# Mutating a minibinder against a MoeA C-terminal domain-containing protein

The target is a MoeA C-terminal domain-containing protein from Phytohabitans flavus.

Target sequence: MRISATVSGLLPGERCRLLVRTVTGERILAGGWVVSPAAPRDDAVTVQATALVAPEDIAAIQVENTEGVLLASVPA

Starting binder sequence: NRRVIEILRKFRENVETLLEKAKDERRKRRLRRDYREIRRRFLRRIREVRSEREMREAIREFRRDAFRLLGRFALRNGLIPLRVTLED

The predicted pose of the binder on its target:
Amino acid sequence: MRISATVSGLLPGERCRLLVRTVTGERILAGGWVVSPAAPRDDAVTVQATALVAPEDIAAIQVENTEGVLLASVPA
Amino acid sequence: NRRVIEILRKFRENVETLLEKAKDERRKRRLRRDYREIRRRFLRRIREVRSEREMREAIREFRRDAFRLLGRFALRNGLIPLRVTLED
């Protein structure tokens, strides 16, 4: 499964994770990045990832920071 | 300390950005209050640091607490739009 996530409004310097939440409650790490400290505040970031999960098994795609704070979630 | 000044400047800008985007005045007042307390705690702690390790720990704790506060605020107020495309 190839995932393209576009997110905006992240804070400069924040460390973020892209997560796949499965219908069985699993949380699969799909990627991670650091928001550039110099980035303009309204910039959108596109993150591309591959996860070994069938599309029908995906419940949501989520962005968290590294402290486990949910920042955004979309049902799949 | 130049590092402390820069960190506080960056987080002040982060707070201002969220306050400009959000509309709920009660939530905005709470954000200001809670951030002020986190900032106060950080400043109190760095007066007592005696080593570079202690300084790094203080900064890490401040960043953790501040990003947690701001992240929860941003989520509650819908300030982080996310779009996803899935492809086989």
């Amino acid at each position: 499964m190839r995932i393209s996530a576009t997110v905006s409004g992240l804070l400069p310097g924040e460390r973020c994770r892209l997560l796949v939440r499965t219908v069985t409650g699993e949380r699969i790490l799909a990627g991670g990045w650091v928001v550039s400290p110099a980035a303009p505040r309204d910039d959108a970031v596109t993150v591309q990832a591959t996860a070994l999960v069938a599309p029908e098994d995906i419940a949501a795609i989520q962005v968290e920071n590294t402290e486990g704070v949910l920042l955004a979630s979309v049902p799949a | 300390n130049r590092r402390v000044i820069e960190i506080l400047r960056k987080f002040r800008e982060n707070v201002e950005t969220l306050l400009e985007k959000a509309k709920d005045e009660r939530r905005k007042r709470r954000l200001r209050r809670d951030y002020r307390e986190i900032r106060r705690r950080f400043l109190r702690r760095i007066r007592e640091v005696r080593s570079e390790r202690e300084m790094r720990e203080a900064i890490r704790e401040f960043r953790r607490d501040a990003f947690r506060l701001l992240g929860r605020f941003a989520l509650r107020n819908g300030l982080i739009p996310l779009r996803v495309t899935l492809e086989d």

All structures and binding effects described here are computed predictions, not experimental observations.

1. Once the binder mutations F67→Y and L75→F are adopted, both in helix 3, the binder is predicted to bind more tightly. Y67 keeps phenylalanine's packing on target L11 and E14, and its added hydroxyl offers a hydrogen bond to the backbone of target P12. F75 retains leucine's contacts with target L70 and L71 and extends to A72. Either gain could be responsible. This variant becomes the incumbent, the best design so far and the base for further mutations.

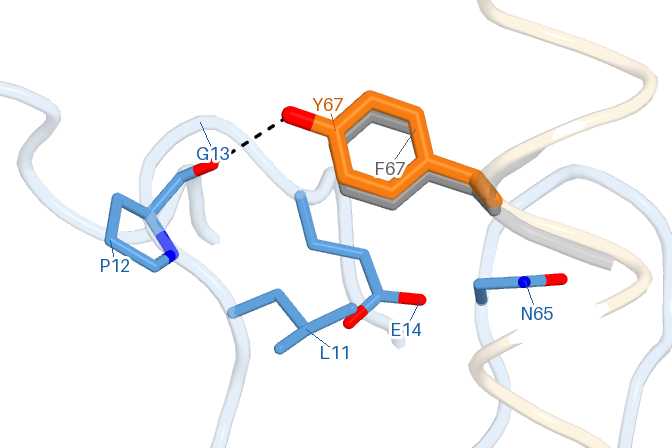
F67→Y near target L11, P12, G13 and E14, with the old side chain gray, the new one orange and target residues blue. Here and below, any dashes link polar atoms that lie close in one sampled model; the discussion ignores those that don't recur across predictions.

2. With R64→E in helix 3 and R83→D in the binder's strand, predicted affinity falls sharply, and no reliable pose emerges. In the incumbent, R64 lies against target E67, so a glutamate there may be repelled. R83 pairs with target T6 through the backbone, and aspartate tends to suit strands poorly. The incumbent stays.

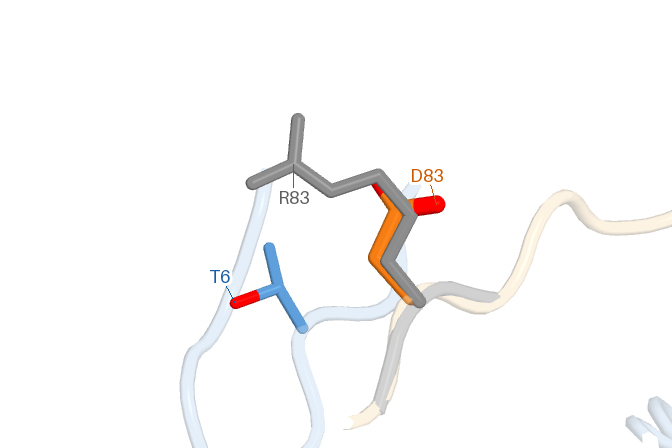
R83→D beside target T6.

3. With K21→N in helix 1 and R72→M in helix 3, the modelled complex seems far more loosely bound. K21 forms a salt bridge with target D42, whereas N21 rests on target L70 in a shifted pose. R72 only grazes target V69, and M72 finds no lasting partner. Binder N14 and Y67 both leave target L11. Losing the salt bridge may contribute to the shift, and the variant is dropped.

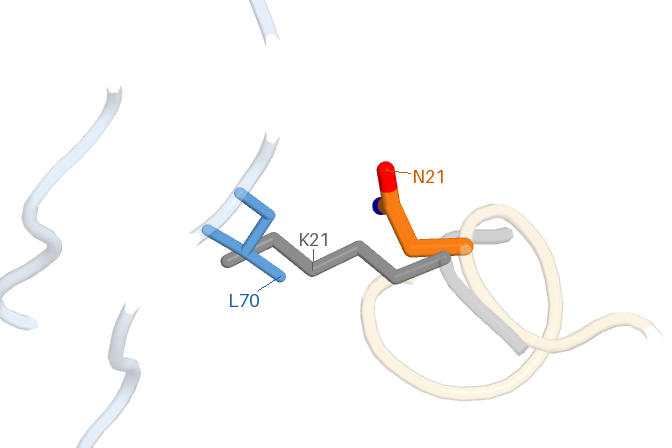
K21→N and target L70, with the old binder laid onto the new pose.

4. For this binder, F75→L in helix 3, I80→K in the following loop and T85→N in the strand are together predicted to hinder binding severely. The pose moves, and L75 has no stable contact. I80 packs on target L10, L71 and A72, while K80 turns to G9 and the backbone of L71. N85 preserves the backbone pairing with target S4. Leucine packed at 75 in the starting design, so a charge at the greasy position 80 is the likelier culprit. The incumbent stands.

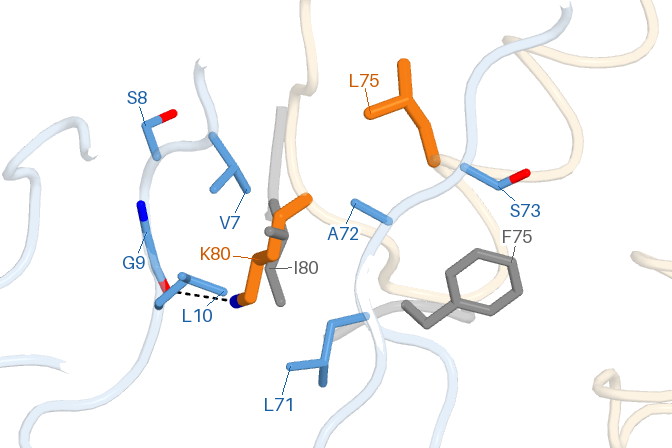
I80→K and F75→L near target G9, L10, L71 and A72.

5. Once R68→V in helix 3 and P81→F in the loop are adopted, the binder is expected to bind much more loosely, and its placement is uncertain. Valine cannot reproduce R68's salt bridge with target E67, and may not reach target V69 as arginine does. P81 makes a backbone hydrogen bond with target S8, though what phenylalanine does there is unresolved. Neither mutation is kept.

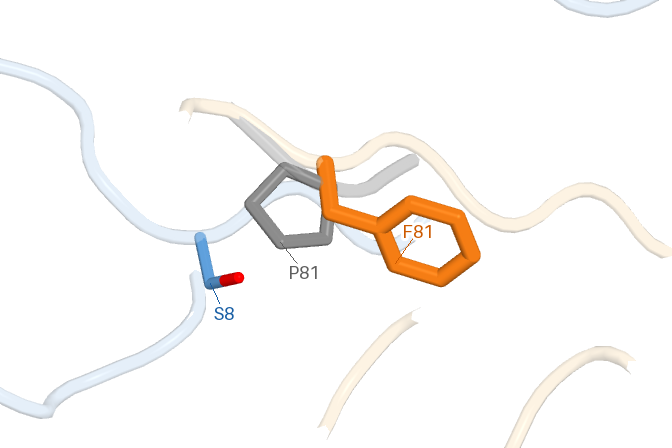
P81→F beside target S8.

6. With I80→V in the loop and T85→H in the strand, computed affinity drops steeply, leaving no trustworthy pose. Valine may be too short to cover target L10, L71 and A72 as isoleucine does. Histidine is less inclined than threonine to form a strand, which could disturb the pairing with target S4. The incumbent is unchanged.

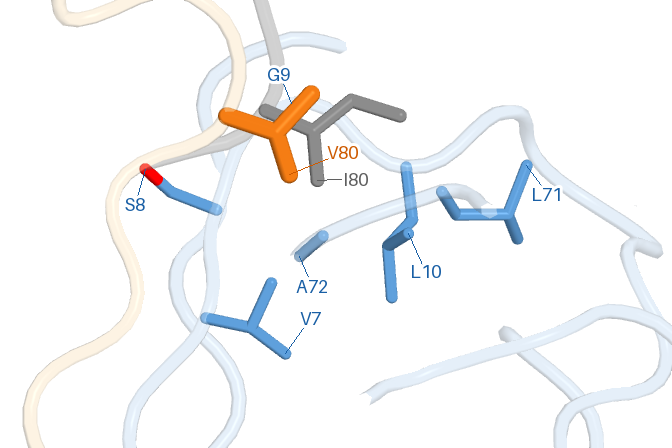
I80→V near target L10, L71 and A72.

7. With Y67→L and R72→F, both in helix 3, the predicted complex seems more loosely bound. L67 gives up tyrosine's contacts with target L11, P12 and E14, instead meeting target E67 and making a backbone hydrogen bond to N65. F72, like arginine, only brushes target V69. A new salt bridge from binder E20 to target R41 apparently fails to compensate, and the variant is set aside.

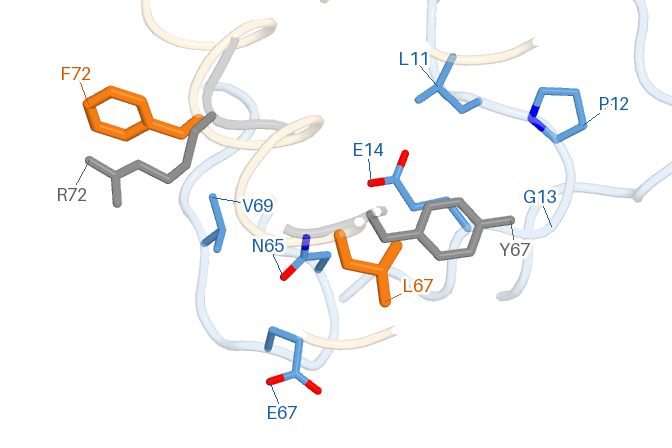
Y67→L and R72→F near target L11, P12, E14, N65, E67 and V69.

8. For this binder, K10→F in helix 1 with R60→E and E61→Q in helix 3 is predicted to help binding. None of the old side chains holds a persistent target contact, nor do E60 and Q61. F10, however, packs on target P12, a natural partner for an aromatic ring. Binder E13 also gains a salt bridge, and N14 a hydrogen bond, with target R41. F10 is the most direct explanation, although it is not tested alone. All three mutations enter the incumbent.

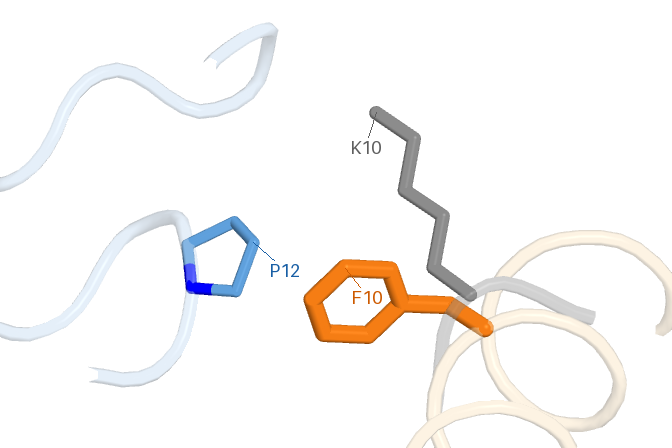
K10→F beside target P12.

9. Once R64→H and F75→W are adopted in helix 3, the binder is predicted to bind far more loosely. H64 stays against target E67 and adds a hydrogen bond, while W75 extends phenylalanine's contacts to target S73. Yet binder I80 loses target A72, and V84 loses target V74. The bulky tryptophan may crowd the neighboring loop and strand, so local gains can mislead. The incumbent remains.

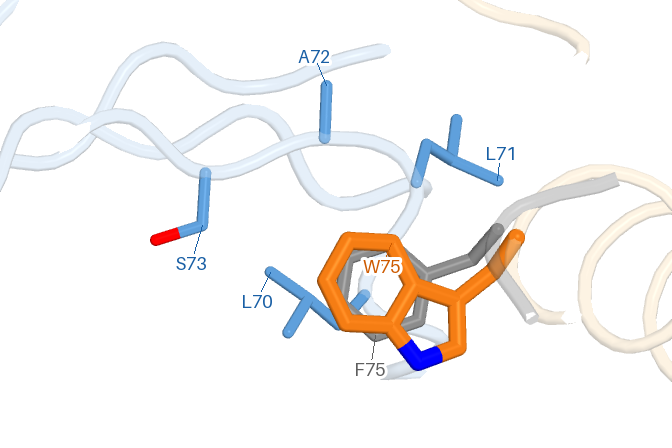
F75→W near target L70, L71, A72 and S73.

10. With I7→L in helix 1 and E87→S in the strand, predicted affinity holds about steady. Neither residue at 7 engages the target consistently. S87 keeps glutamate's backbone pairing with target R2, which plausibly explains the tolerance, and binder D88 adds a backbone hydrogen bond to R2. The variant is not carried forward.

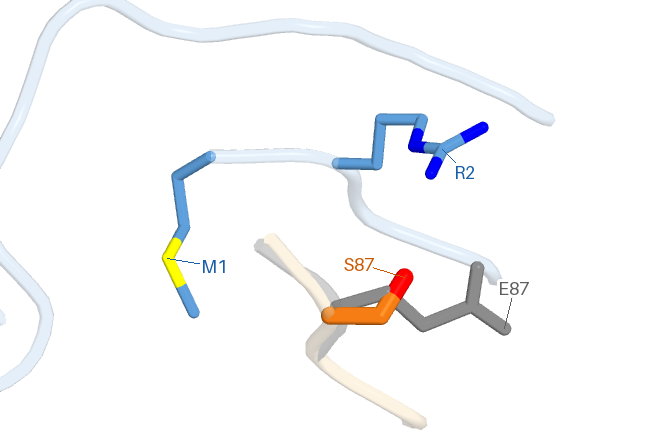
E87→S beside target M1 and R2.

11. With T17→D in helix 1 and L82→M in the strand, the modelled complex seems more tightly bound. T17 merely packs on target R41, whereas D17 forms a salt bridge with it. The long, flexible M82 keeps leucine's contacts with target V63, A72, S73 and V74 and also reaches A5 and V7. Target R41 trades binder E13 and N14 for L18 and a backbone hydrogen bond with L79, though it also ends up near the like-charged K21. Charge pairing and fuller packing may both contribute, and this variant is the new incumbent.

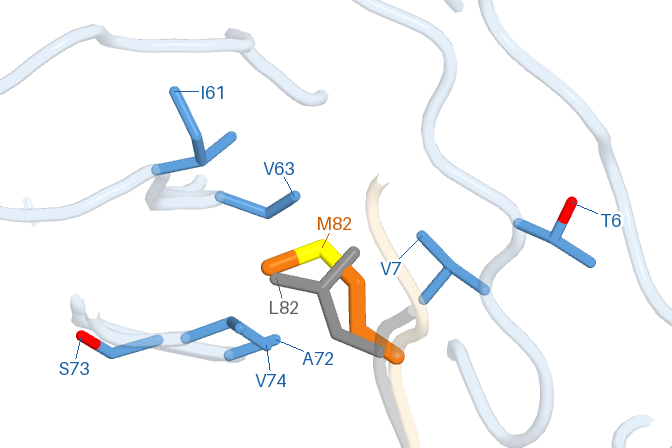
L82→M among target V7, V63, A72, S73 and V74.

12. For this binder, N14→I in helix 1 with A66→Q in helix 3 is computed to be roughly binding-neutral. Position 14 moves from target L11 to P12, and 66 stays clear of the target. Binder L18 picks up target L11 as binder L70 lets go of it, so the exchanges may cancel. The incumbent is retained.

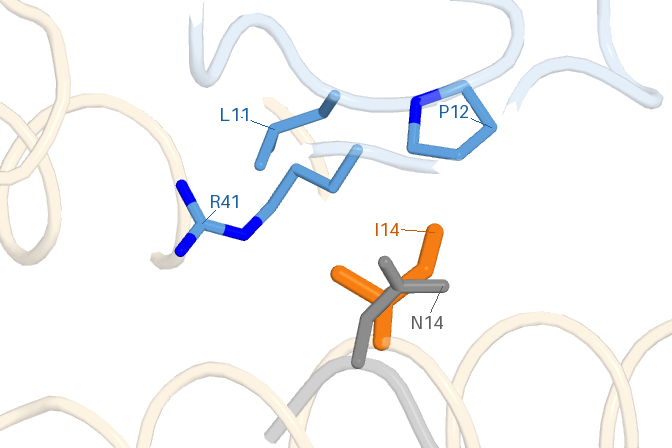
N14→I near target L11, P12 and R41.

13. Once I80→H in the loop and L86→Y in the strand are adopted, the binder is expected to bind more loosely. H80 keeps isoleucine's packing on target G9, L10 and L71 and hydrogen-bonds to the backbone of S8 and G9. Y86 adds target M1 and I58 to leucine's I3 and I61. However, binder L18 and L79 lose their hold on target R41, which may outweigh these additions. Both mutations are discarded.

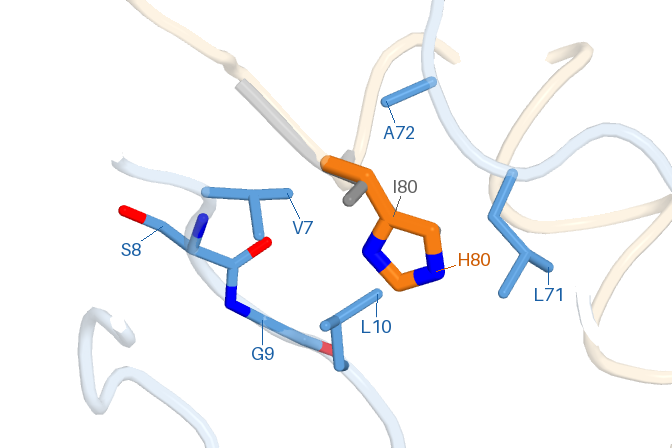
I80→H near target S8, G9, L10 and L71.

14. With F10→W and K21→S, both in helix 1, predicted affinity falls a long way, and the binder cannot be placed with confidence. Serine removes a positive charge near target R41, which looks harmless in itself, but it is a weaker helix former. Tryptophan may be too large where F10 meets target P12. The cause is unsettled, and the incumbent stays.

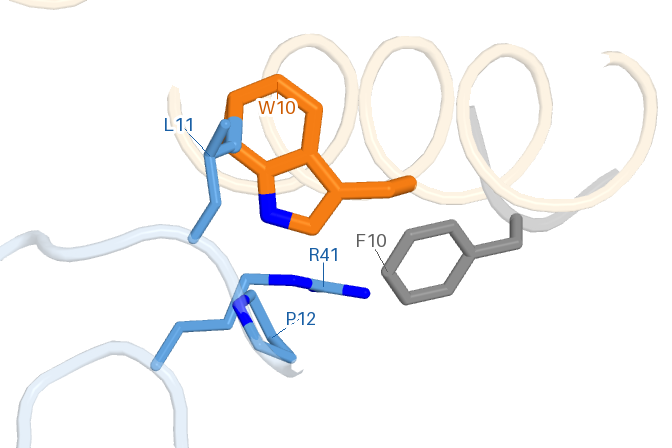
F10→W near target L11, P12 and R41.

15. With Y67→D and L70→F in helix 3 and P81→E in the loop, the computed complex seems about as tightly bound. D67 exchanges tyrosine's contacts for a salt bridge with target R15 and a backbone hydrogen bond to N65, while sitting near the like-charged target E14. F70 still packs on target L11, and E81 still pairs with the backbone of target S8. Binder E13 replaces D17 as the salt-bridge partner of target R41. Tyrosine thus appears replaceable in this combination, but the incumbent is kept.

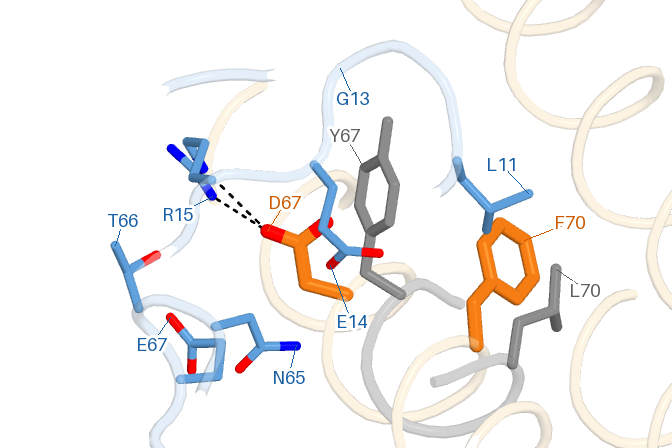
Y67→D and L70→F near target L11, E14, R15 and N65.

16. For this binder, L70→A in helix 3 with I80→D in the loop is predicted to hinder binding greatly, and yields no dependable pose. Alanine removes most of the side chain that covers target L11. Aspartate brings a charge to where isoleucine meets target L10 and L71. Both plausibly undermine hydrophobic packing, and neither is kept.

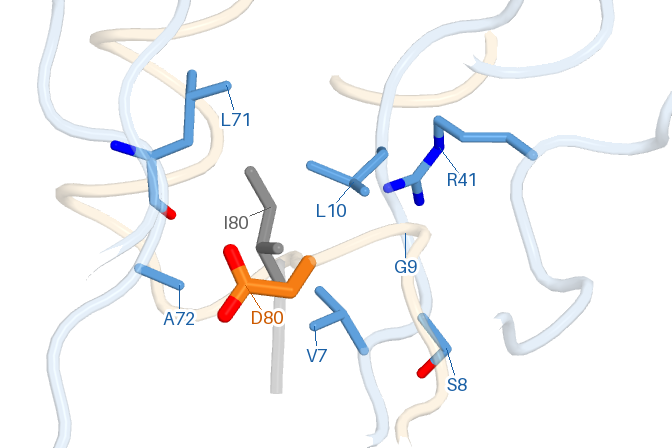
I80→D near target G9, L10 and L71, with the variant laid onto the earlier design's pose.

17. Once Y67→L and G71→I are adopted in helix 3, the binder is predicted to bind much more loosely. L67 retains target L11 but loses G13, E14 and the hydrogen bond to P12. G71 lies just within reach of target L11, V69, L70 and L71, while I71 presses on E14 and L71. Binder R68 loses target V69, and L18 loses target R41, suggesting that isoleucine wedges the surfaces apart. The incumbent stands.

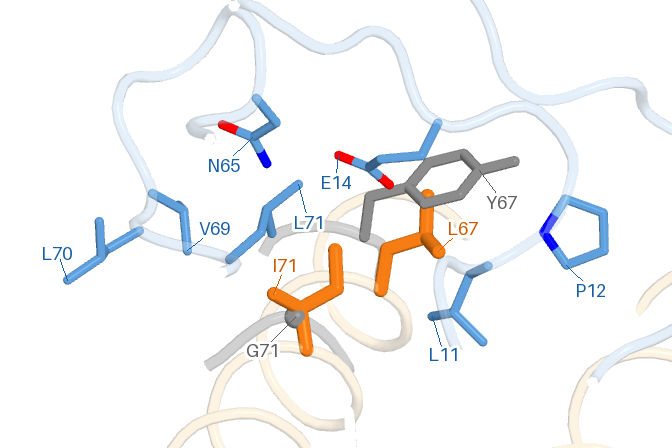
G71→I and Y67→L near target L11, E14, V69 and L71.

18. With N14→W in helix 1 and M82→T in the strand, computed affinity drops heavily, and the pose is left in doubt. Tryptophan may not fit where N14 touches target L11. Threonine is shorter and more polar than methionine, and probably underfills the site around target V7, V63 and V74. The variant is dropped.

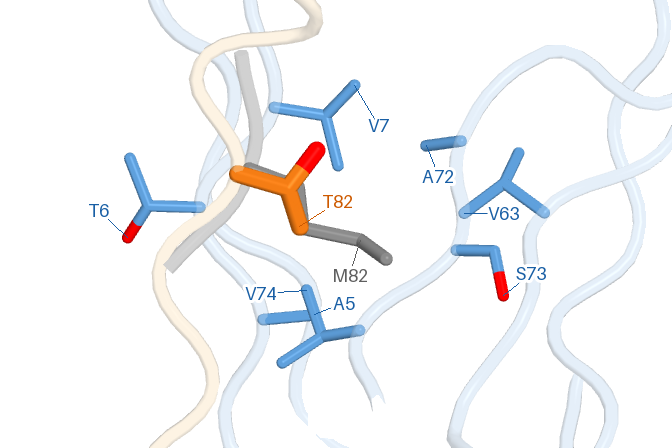
M82→T among target A5, V7, V63, A72 and V74.

19. With L79→Y and I80→H, both in the loop, the modelled complex seems far more loosely bound. Y79 loses the backbone hydrogen bond to target R41 and only skims target S8 and G9. H80 again packs as isoleucine does and bonds to the backbone of target S8 and G9, and binder L18 again leaves target R41. As in variant 13, a disturbed R41 site may be the cost. The incumbent remains.

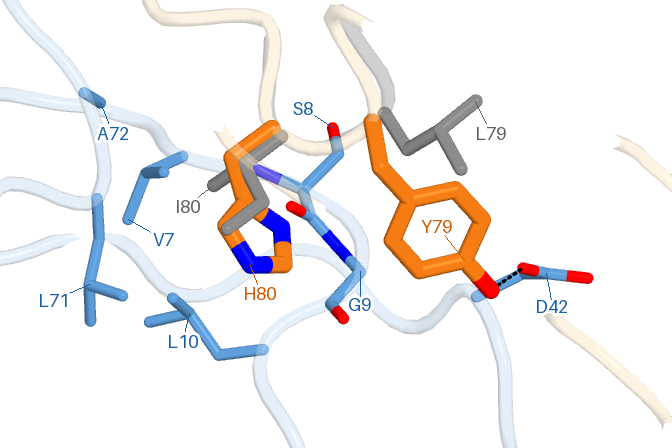
I80→H and L79→Y near target S8, G9, L10 and L71.

The best design overall is variant 11, carrying K10→F, T17→D, R60→E, E61→Q, F67→Y, L75→F and L82→M. It is predicted to bind far more tightly than the starting binder, with a confidently modelled interface.

Final binder sequence: NRRVIEILRFFRENVEDLLEKAKDERRKRRLRRDYREIRRRFLRRIREVRSEREMREAIEQFRRDAYRLLGRFAFRNGLIPMRVTLED

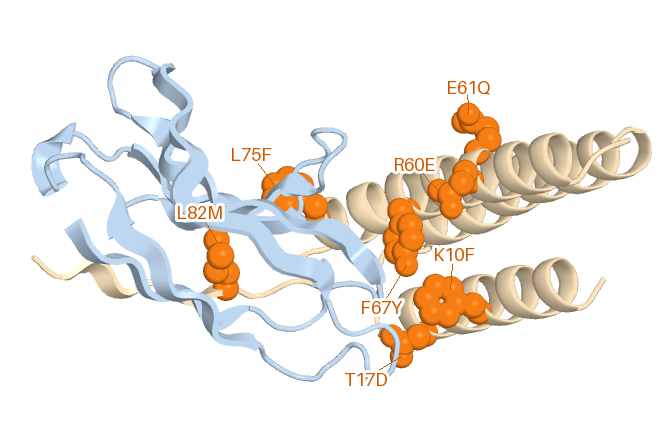
The final complex, with the target pale blue, the binder pale orange and side chains that differ from the start as orange spheres.

Against this target, the predictions favor a binder whose positions 81, 83, 85 and 87 pair through the backbone with target S8, T6, S4 and R2. Between them, hydrophobic M82, V84 and L86 cover the target's sheet, with the long methionine reaching furthest. Isoleucine is preferred at binder 80, against target L10 and L71. Every variant replacing it fares worse in the models, though always alongside other mutations.

On the helices, the predictions favor phenylalanine at binder 10 over target P12, phenylalanine at 75 over target L70 to A72, and leucine or phenylalanine at 70 on target L11. Tyrosine at 67 combines packing with a hydrogen bond, although aspartate is tolerated in one combination. The preferred charges are an acid at binder 17 for target R41 and arginines at 64 and 68 beside target E67.

Since mutations come in groups, the warnings are inferences too. The predictions argue against tryptophan at binder 10, 14 or 75, bulk in place of G71, charge at 80, small side chains at 70 or 82, and extra contacts gained at the expense of the arrangement around target R41.